Editing a nanobody against Sm protein F

The target is Sm protein F.

Target sequence: MDTVSDINPRPFLEEITRKQIIVRLKWGWELRGVLKSSDQYMNLHMLNTEEYVDGKSRGILGEVLVRCNNVLYIRQCPDEK

Starting nanobody, numbered sequentially along the chain: DVQLVESGGGLVHPGGSLRLSCAASGRTSSIIAMGWFRQAPGKDREFVAAILLSSGTTYYADSVQGRFTISRDNDKNSVYLQMNSLKPEDTAVYYCAAQEAFSLDNWLTEFDYWGRGTQVTVSS

Modelled complex:
């Protein structure tokens, strides 16, 4: 894939703001919750956040600030079924 | 999971116009962006245009800026590429693509689903 993009990432974050998202951390954990906002450094403020490891819930974290440097990827939660 | 079907390709004279369509079906609710890539014979596939489905924010490669317009119709789960002022250099197979995940380092380079492609030929 030969895509070159020097683009502002803010619209992508706004696209998923106030939605249920999955954040995959670089070490393999997933955080699943609602993206409330992001700051100018792309750190993520998440609500109702649940930690998942190997597809299994490890507990509810609640309100979490996720540092951008720890994020591998972000996706929107798909519809159920 | 997601199927993408392109249409609208064809033969056109330089300076002409074509409109490409891409219909998405399947598990489309998680798609964040859709877009178009193209590949000319003997060349690498290159980015053409993309659109964020909720906001409608658009992105274009420099080579097509001002000539091509991407748009969406969320009711039909479809995106369109209006190609104006076509040049022989635009000749390629055009692929529709869809993205459901992005990284903070690489916003529009990891597309998850791809169509079969539609040929666009710009020739005298």
């Amino acid at each position: 894939m030969d895509t070159v993009s020097d683009i502002n990432p803010r619209p992508f974050l706004e696209e998923i703001t106030r939605k249920q998202i999955i954040v995959r951390l670089k070490w393999g954990w997933e955080l699943r919750g609602v993206l409330k906002s992001s700051d100018q450094y792309m750190n993520l403020h998440m609500l109702n956040t649940e930690e998942y490891v190997d597809g299994k819930s490890r507990g509810i974290l609640g309100e979490v600030l996720v540092r951008c440097n720890n994020v591998l990827y972000i996706r929107q939660c798909p519809d159920e079924k | 999971d997601v199927q993408l079907v392109e249409s609208g390709g064809g033969l056109v004279h330089p300076g002409g116009s074509l409109r490409l369509s891409c219909a998405a079906s399947g598990r489309t609710s998680s798609i964040i962006a859709m877009g178009w890539f193209r590949q000319a014979p003997g060349k690498d596939r290159e980015f053409v245009a993309a659109i964020l489905l909720s906001s409608g924010t658009t992105y274009y490669a420099d080579s097509v800026q001002g000539r091509f317009t991407i748009s969406r119709d969320n009711d039909k789960n479809s995106v369109y590429l209006q190609m104006n002022s076509l040049k022989p250099e635009d000749t390629a197979v055009y692929y529709c693509a869809a993205q459901e995940a992005f990284s903070l380092d690489n916003w529009l380079t990891e597309f998850d689903y791809w169509g079969r492609g539609t040929q666009v030929t710009v020739s005298s």

Nothing here was measured experimentally; all structures and binding effects are computational predictions.

The first step was F102L in the binder's CDR3. Once it was introduced, the nanobody became a far weaker predicted binder. F102 had nestled against the target's F12, L13, I16 and I74, with a backbone-to-backbone hydrogen bond to I74. The leucine variant had no reliable modelled pose, so its contacts could not be compared. Leucine is also hydrophobic, which suggests that this patch depended on the shape of the aromatic ring. The edit was dropped.

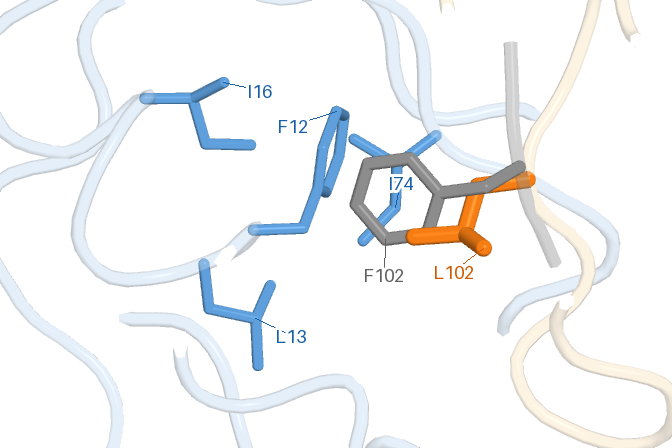
F102L beside target F12, L13, I16 and I74, with the old side chain gray, the new one orange and target residues blue. These views use one predicted model apiece and draw its polar contacts as dashes; the discussion ignores those that don't recur across predictions.

Next came L53R+E100K, in CDR2 and CDR3, and the predicted effect on binding was favorable. Position 53 hydrogen bonded to the target's E15 through its backbone before and after, while position 100 only grazed target I74, R75 and Q76 either way. Binder I32 gained packing on target F12, but binder S29 lost a backbone bond to Q76 and S54 lost packing on E15. These contacts do not explain the gain, and neither edit was tested alone. Both were kept.

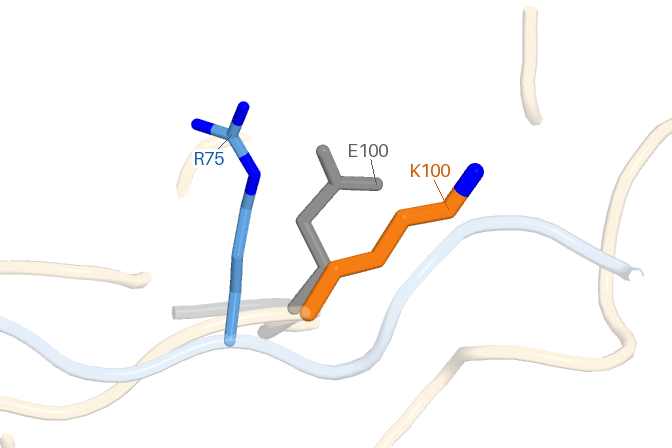
E100K and the target's R75.

With S54T+N106E in place, predicted binding was weaker than for the best design so far. In CDR2, T54 reproduced serine's backbone and side-chain hydrogen bonds to target E15. In CDR3, N106 had just brushed target V4, and glutamate made no lasting contact. An extra methyl group or a new negative charge may have carried a cost, but the contacts leave the cause unclear. Neither edit was kept.

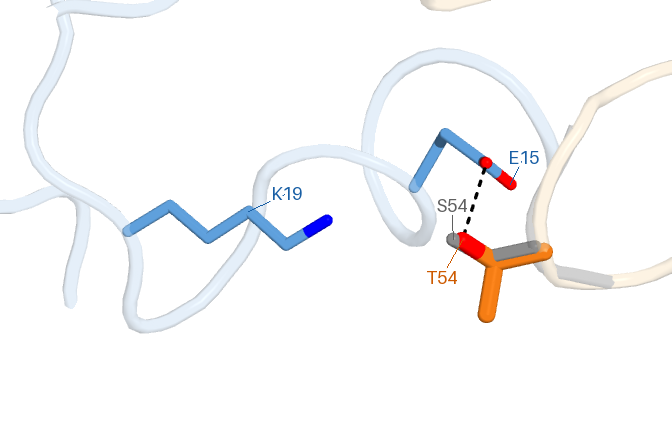
S54T with target E15 and K19.

With L52V+Y59P, both in CDR2, predicted binding weakened sharply. L52 had rested on the target's helical P11 and F12, and Y59 on I7 and F12. The variant could not be placed on the target with confidence. Valine has less reach than leucine, while proline removes the aromatic ring and constrains the backbone, so either could have undermined the packing around F12. The pair was discarded.

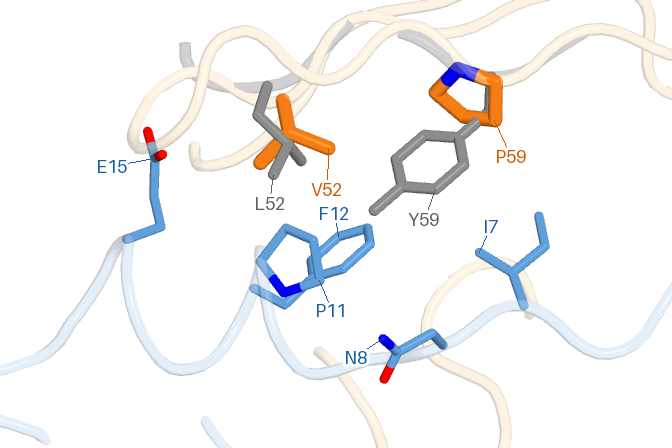
L52V+Y59P laid onto the earlier design's pose, with target I7, N8, P11, F12 and E15.

The S29D substitution in CDR1 was predicted to be roughly neutral for affinity. Serine had hydrogen bonded to the target's D79, whereas aspartate put a negative charge next to that acidic residue. This looks unfavorable on paper, but D79 lies in a loop near the end of the chain, where movement and water might soften the repulsion. S29 stayed.

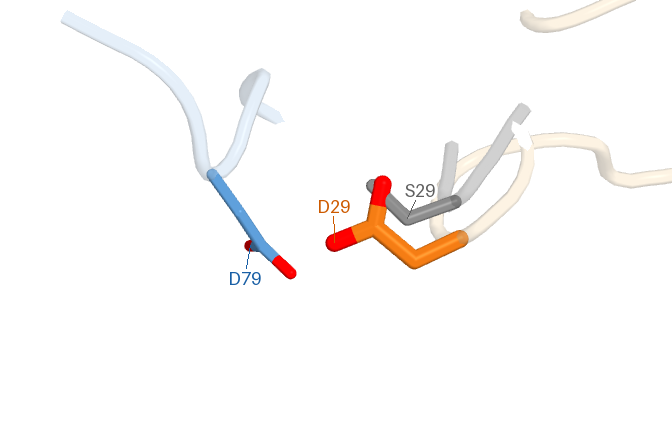
S29D next to target D79.

Against the target, W107P in CDR3 made for a far better predicted binder. Tryptophan had been packing on target I7 and F12. Proline kept both and added P9, and the neighboring binder residue L108 gained packing on F12. The compact ring probably fitted the start of the target helix more closely, and its restricted backbone may have steadied the loop. As a lone edit, W107P earned the credit and joined the best design so far.

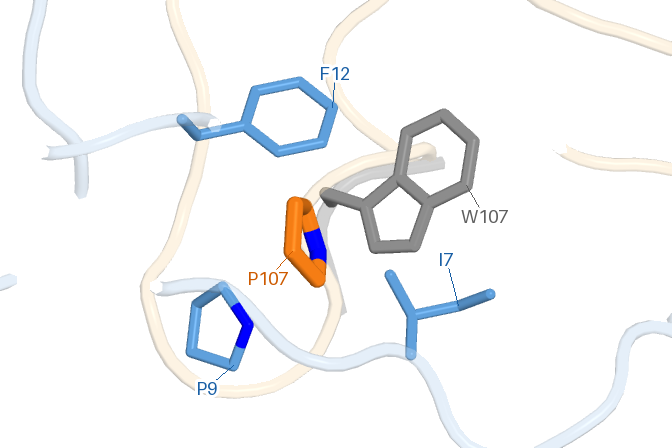
W107P with target I7, P9 and F12.

Once S30F+A101Y was introduced, the nanobody became a weaker predicted binder. In CDR1, S30 had packed on target Q76 and made backbone and side-chain hydrogen bonds to D79; phenylalanine merely leaned on P78. In CDR3, Y101 kept alanine's contact with target R75 and reached Y73, but binder K100 now sat near the similarly charged R75. The lost bonds and the repulsion may have outweighed the new aromatic packing. Both edits were dropped.

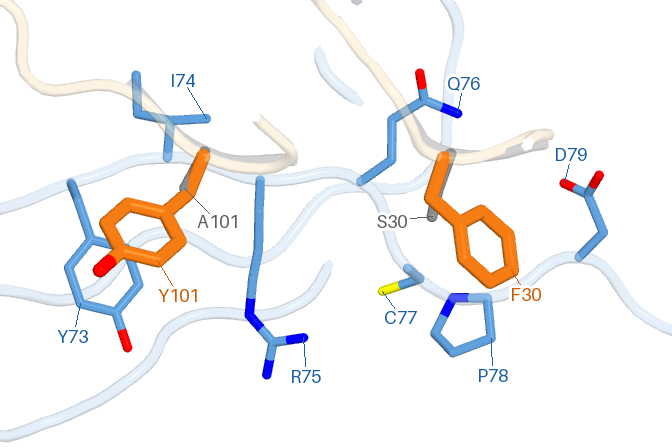
S30F+A101Y along the target stretch from Y73 to D79.

For Q99M in CDR3, the predicted effect on binding was neutral. Glutamine had hardly reached target F12, and methionine packed against it, as suits a flexible nonpolar side chain. However, binder I32 lost its own contact with F12, so one contact may simply have replaced another. Q99 was retained.

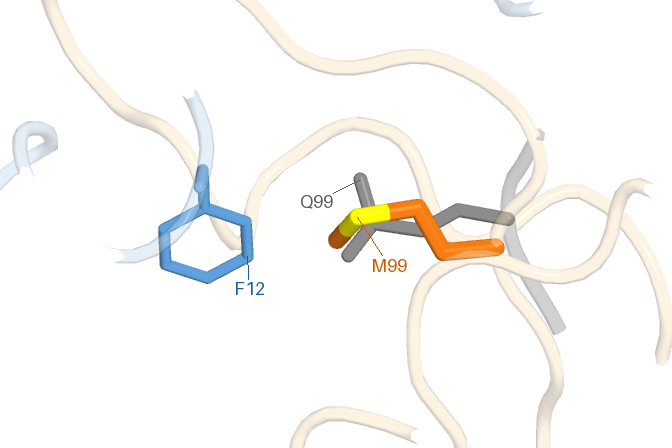
Q99M beside target F12.

With S54R+K100T in place, predicted binding was stronger than for the best design so far. R54 kept the backbone bond to target E15, traded serine's side-chain bond for one to the E15 backbone, and packed along E15 and K19, despite sharing K19's positive charge. Lysine at binder position 100 had only skimmed the target, whereas threonine hydrogen bonded to R75 and paired backbone to backbone with Q76.

CDR1 shifted too: R27 met target P78, and S29 bonded to Q76 and the D79 backbone in place of the D79 side chain. Binder I32 lost its packing on F12, and R53 its bond to E15. Threonine suits strand pairing and removes a positive charge near R75, which may have helped, though the two edits were not separated. Both were carried forward.

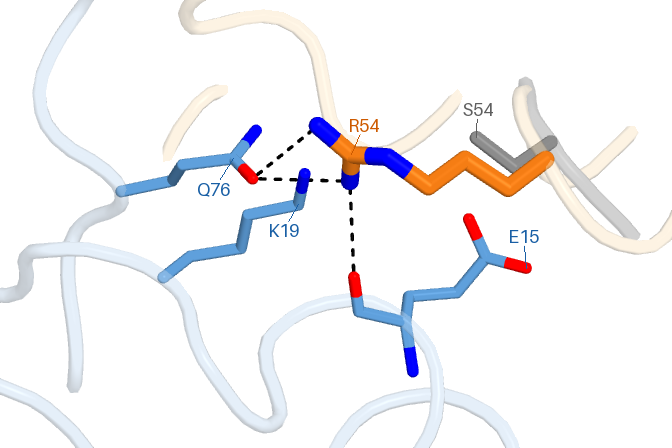
S54R with target E15, K19 and Q76.

With Y59F+N106A, predicted binding held steady. F59 packed on target I7 and F12 just as tyrosine had, and A106 gave up only a faint contact with target S5. Elsewhere, binder R53 regained its backbone bond to E15 while L52 lost packing on that residue. The removed polar groups apparently contributed little, and the pair was not adopted.

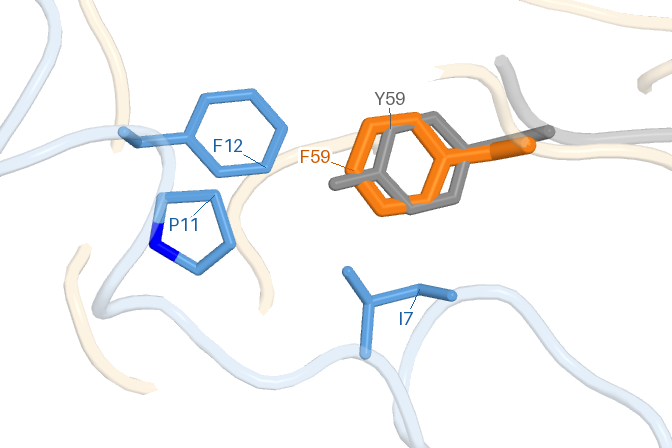
Y59F with target I7, P11 and F12.

The L108G+E110V substitutions in CDR3 reduced predicted affinity. L108 had covered target I7 and F12, but glycine only grazed I7. E110 had made marginal contact with target Y73, and valine made nothing persistent. Losing the leucine's hydrophobic surface, and perhaps loosening the loop, is the likelier explanation, although a cost from E110V cannot be excluded. Neither was kept.

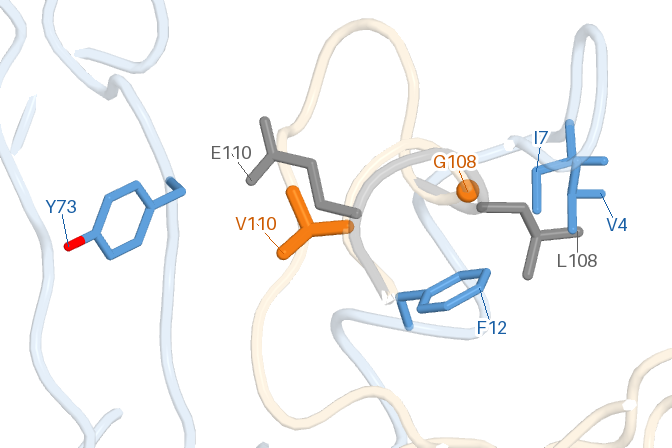
L108G+E110V with target V4, I7, F12 and Y73.

Against the target, Y59F on its own made for an essentially unchanged predicted binder. The ring again lay on target I7 and F12, and again binder R53 gained a bond to E15 as L52 lost packing there. This isolated what the earlier pair had suggested: the tyrosine hydroxyl was dispensable in the model. With nothing gained, Y59 stayed.

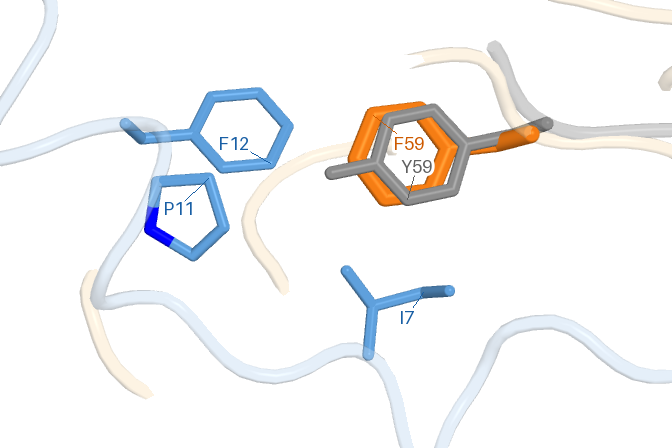
Y59F as a single edit, near target I7, P11 and F12.

Once S30G+F102V was introduced, the nanobody became a weaker predicted binder. G30 kept the backbone bond to target Q76 but lost packing on P78. V102 kept the backbone pairing with target I74, yet packed only on F12, losing L13, I16 and I74, and binder L104 came away from target C68. An underfilled hydrophobic patch is a plausible cause. Still, this variant held a pose where the larger leucine had not, so size alone cannot explain position 102. Both edits were dropped.

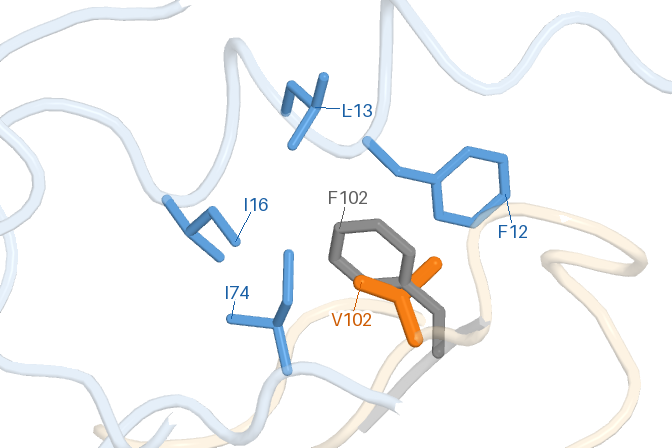
F102V with target F12, L13, I16 and I74.

For A101Q+F102Y, the predicted effect on binding was strongly unfavorable. Q101 added target Y73 to the existing R75 contact. Y102 stayed on F12 and I74, kept the backbone pairing and hydrogen bonded to the F12 backbone, but lost L13 and I16. Binder R53 regained its E15 bond, while in CDR1, R27 left P78 and both S30 and I31 lost backbone bonds to Q76. A hydroxyl in this nonpolar patch may have shifted the binder, though Q101 could share the blame. The pair was discarded.

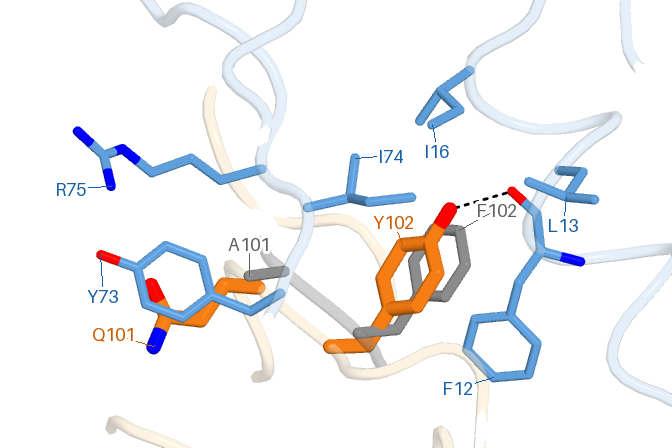
A101Q+F102Y with target F12, L13, I16, Y73, I74 and R75.

With S55E+L108N in place, predicted binding was weaker than for the best design so far. In CDR2, E55 kept the backbone bond to target E15 and touched P11, but lost serine's side-chain bond, since a charged glutamate cannot donate one. N108 still contacted target I7 and F12, now presenting a polar amide to nonpolar partners. Binder I32 moved from E15 to F12, and L52 also lost E15. Either chemical mismatch could account for the decline, and neither edit was kept.

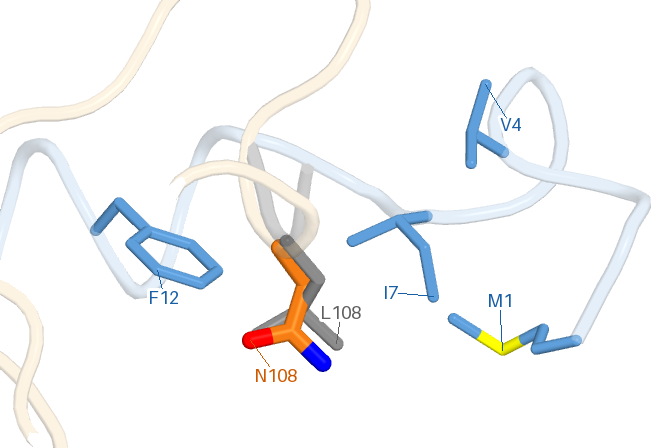
L108N with target M1, V4, I7 and F12.

With S29V+S30T, predicted binding weakened greatly. S29 had bonded to target Q76 and the D79 backbone and packed on D79; valine had no stable contact. T30 packed on Q76 and bonded to the C77 backbone, but lost serine's Q76 bond and P78 packing. Binder I31 also lost its Q76 bond and I32 left E15 and I16, while A101 picked up Y73. Adjacent beta-branched residues may have distorted CDR1. Both serines stayed.

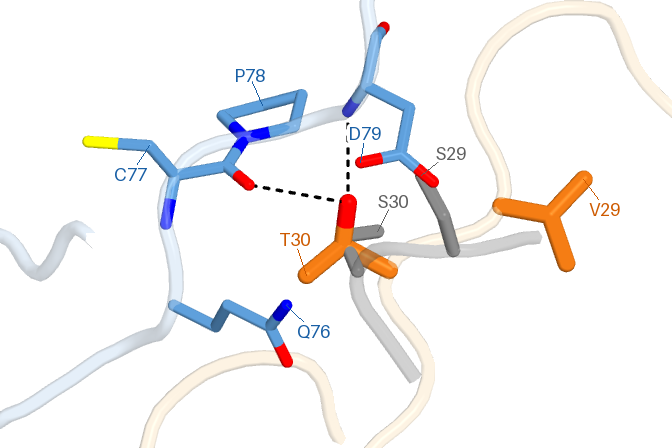
S29V+S30T with target Q76, C77, P78 and D79.

The Y59L+Q99V substitutions cut predicted affinity sharply. L59 held target F12 but no longer reached I7, and V99 lost glutamine's light touch on F12. Binder R53 and R54 gained bonds to E15 and the T17 backbone, respectively, but S30 and I31 lost theirs to Q76, and binder D112 lost a salt bridge with target R75. Since phenylalanine had been tolerated at 59, the missing ring is a reasonable suspect, although Q99V may also have disturbed the loops. The pair was dropped.

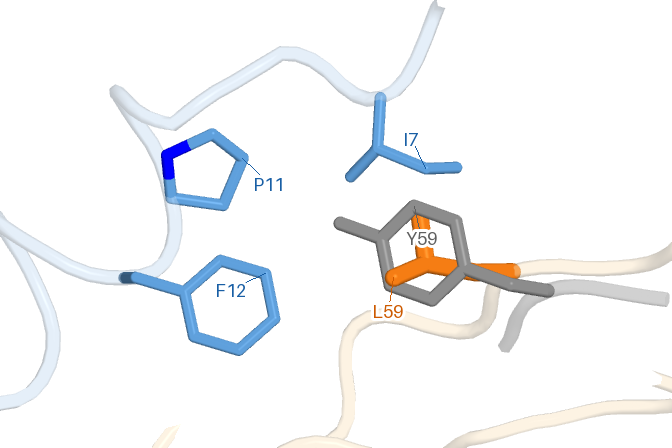
Y59L with target I7, P11 and F12.

The best design overall carried L53R, S54R, E100T (by way of lysine) and W107P. It was predicted to bind far better than the starting nanobody, with a confidently modelled interface.

Final sequence: DVQLVESGGGLVHPGGSLRLSCAASGRTSSIIAMGWFRQAPGKDREFVAAILRRSGTTYYADSVQGRFTISRDNDKNSVYLQMNSLKPEDTAVYYCAAQTAFSLDNPLTEFDYWGRGTQVTVSS

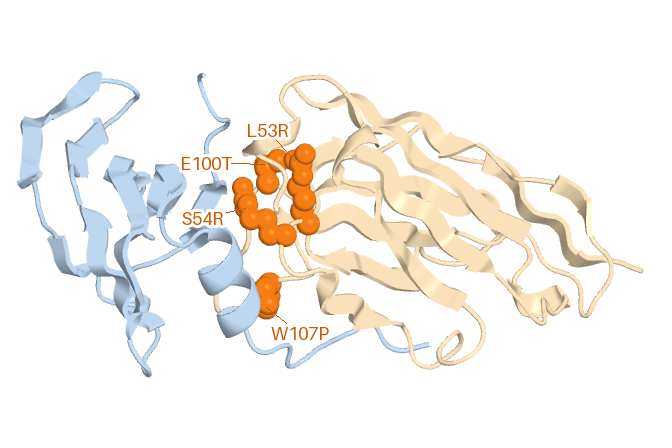
The whole final complex, with the target pale blue, the binder pale orange and side chains that differ from the start as orange spheres.

For this target, the predictions favor close hydrophobic packing around its F12. Binder position 102 did best as phenylalanine, spanning target F12, L13, I16 and I74, with binder L104 alongside on L13, C68, V71 and I74. Toward target I7, P9 and F12, they favor a compact proline at 107, the clearest single gain. Less directly, they support leucines at 52 and 108 and an aromatic ring at 59, either tyrosine or phenylalanine.

Around that core, the predictions favor hydrogen bonds. Binder T100 and F102 paired with the target strand at Q76 and I74, the backbone of residues 29 to 31 held Q76, and D112 met the charge of R75. Small residues suited positions 29, 30 and 101, with serine the safest choice at the first two. Target E15 was served by the CDR2 backbone, a small donor at 55 and the long arginine at 54.

The predictions argue against replacing F102, shrinking or adding polarity at 108, putting acid beside target E15 and crowding CDR1 with bulky or branched side chains. Apart from F102L, those warnings come from paired edits, so the blame within each pair remains uncertain.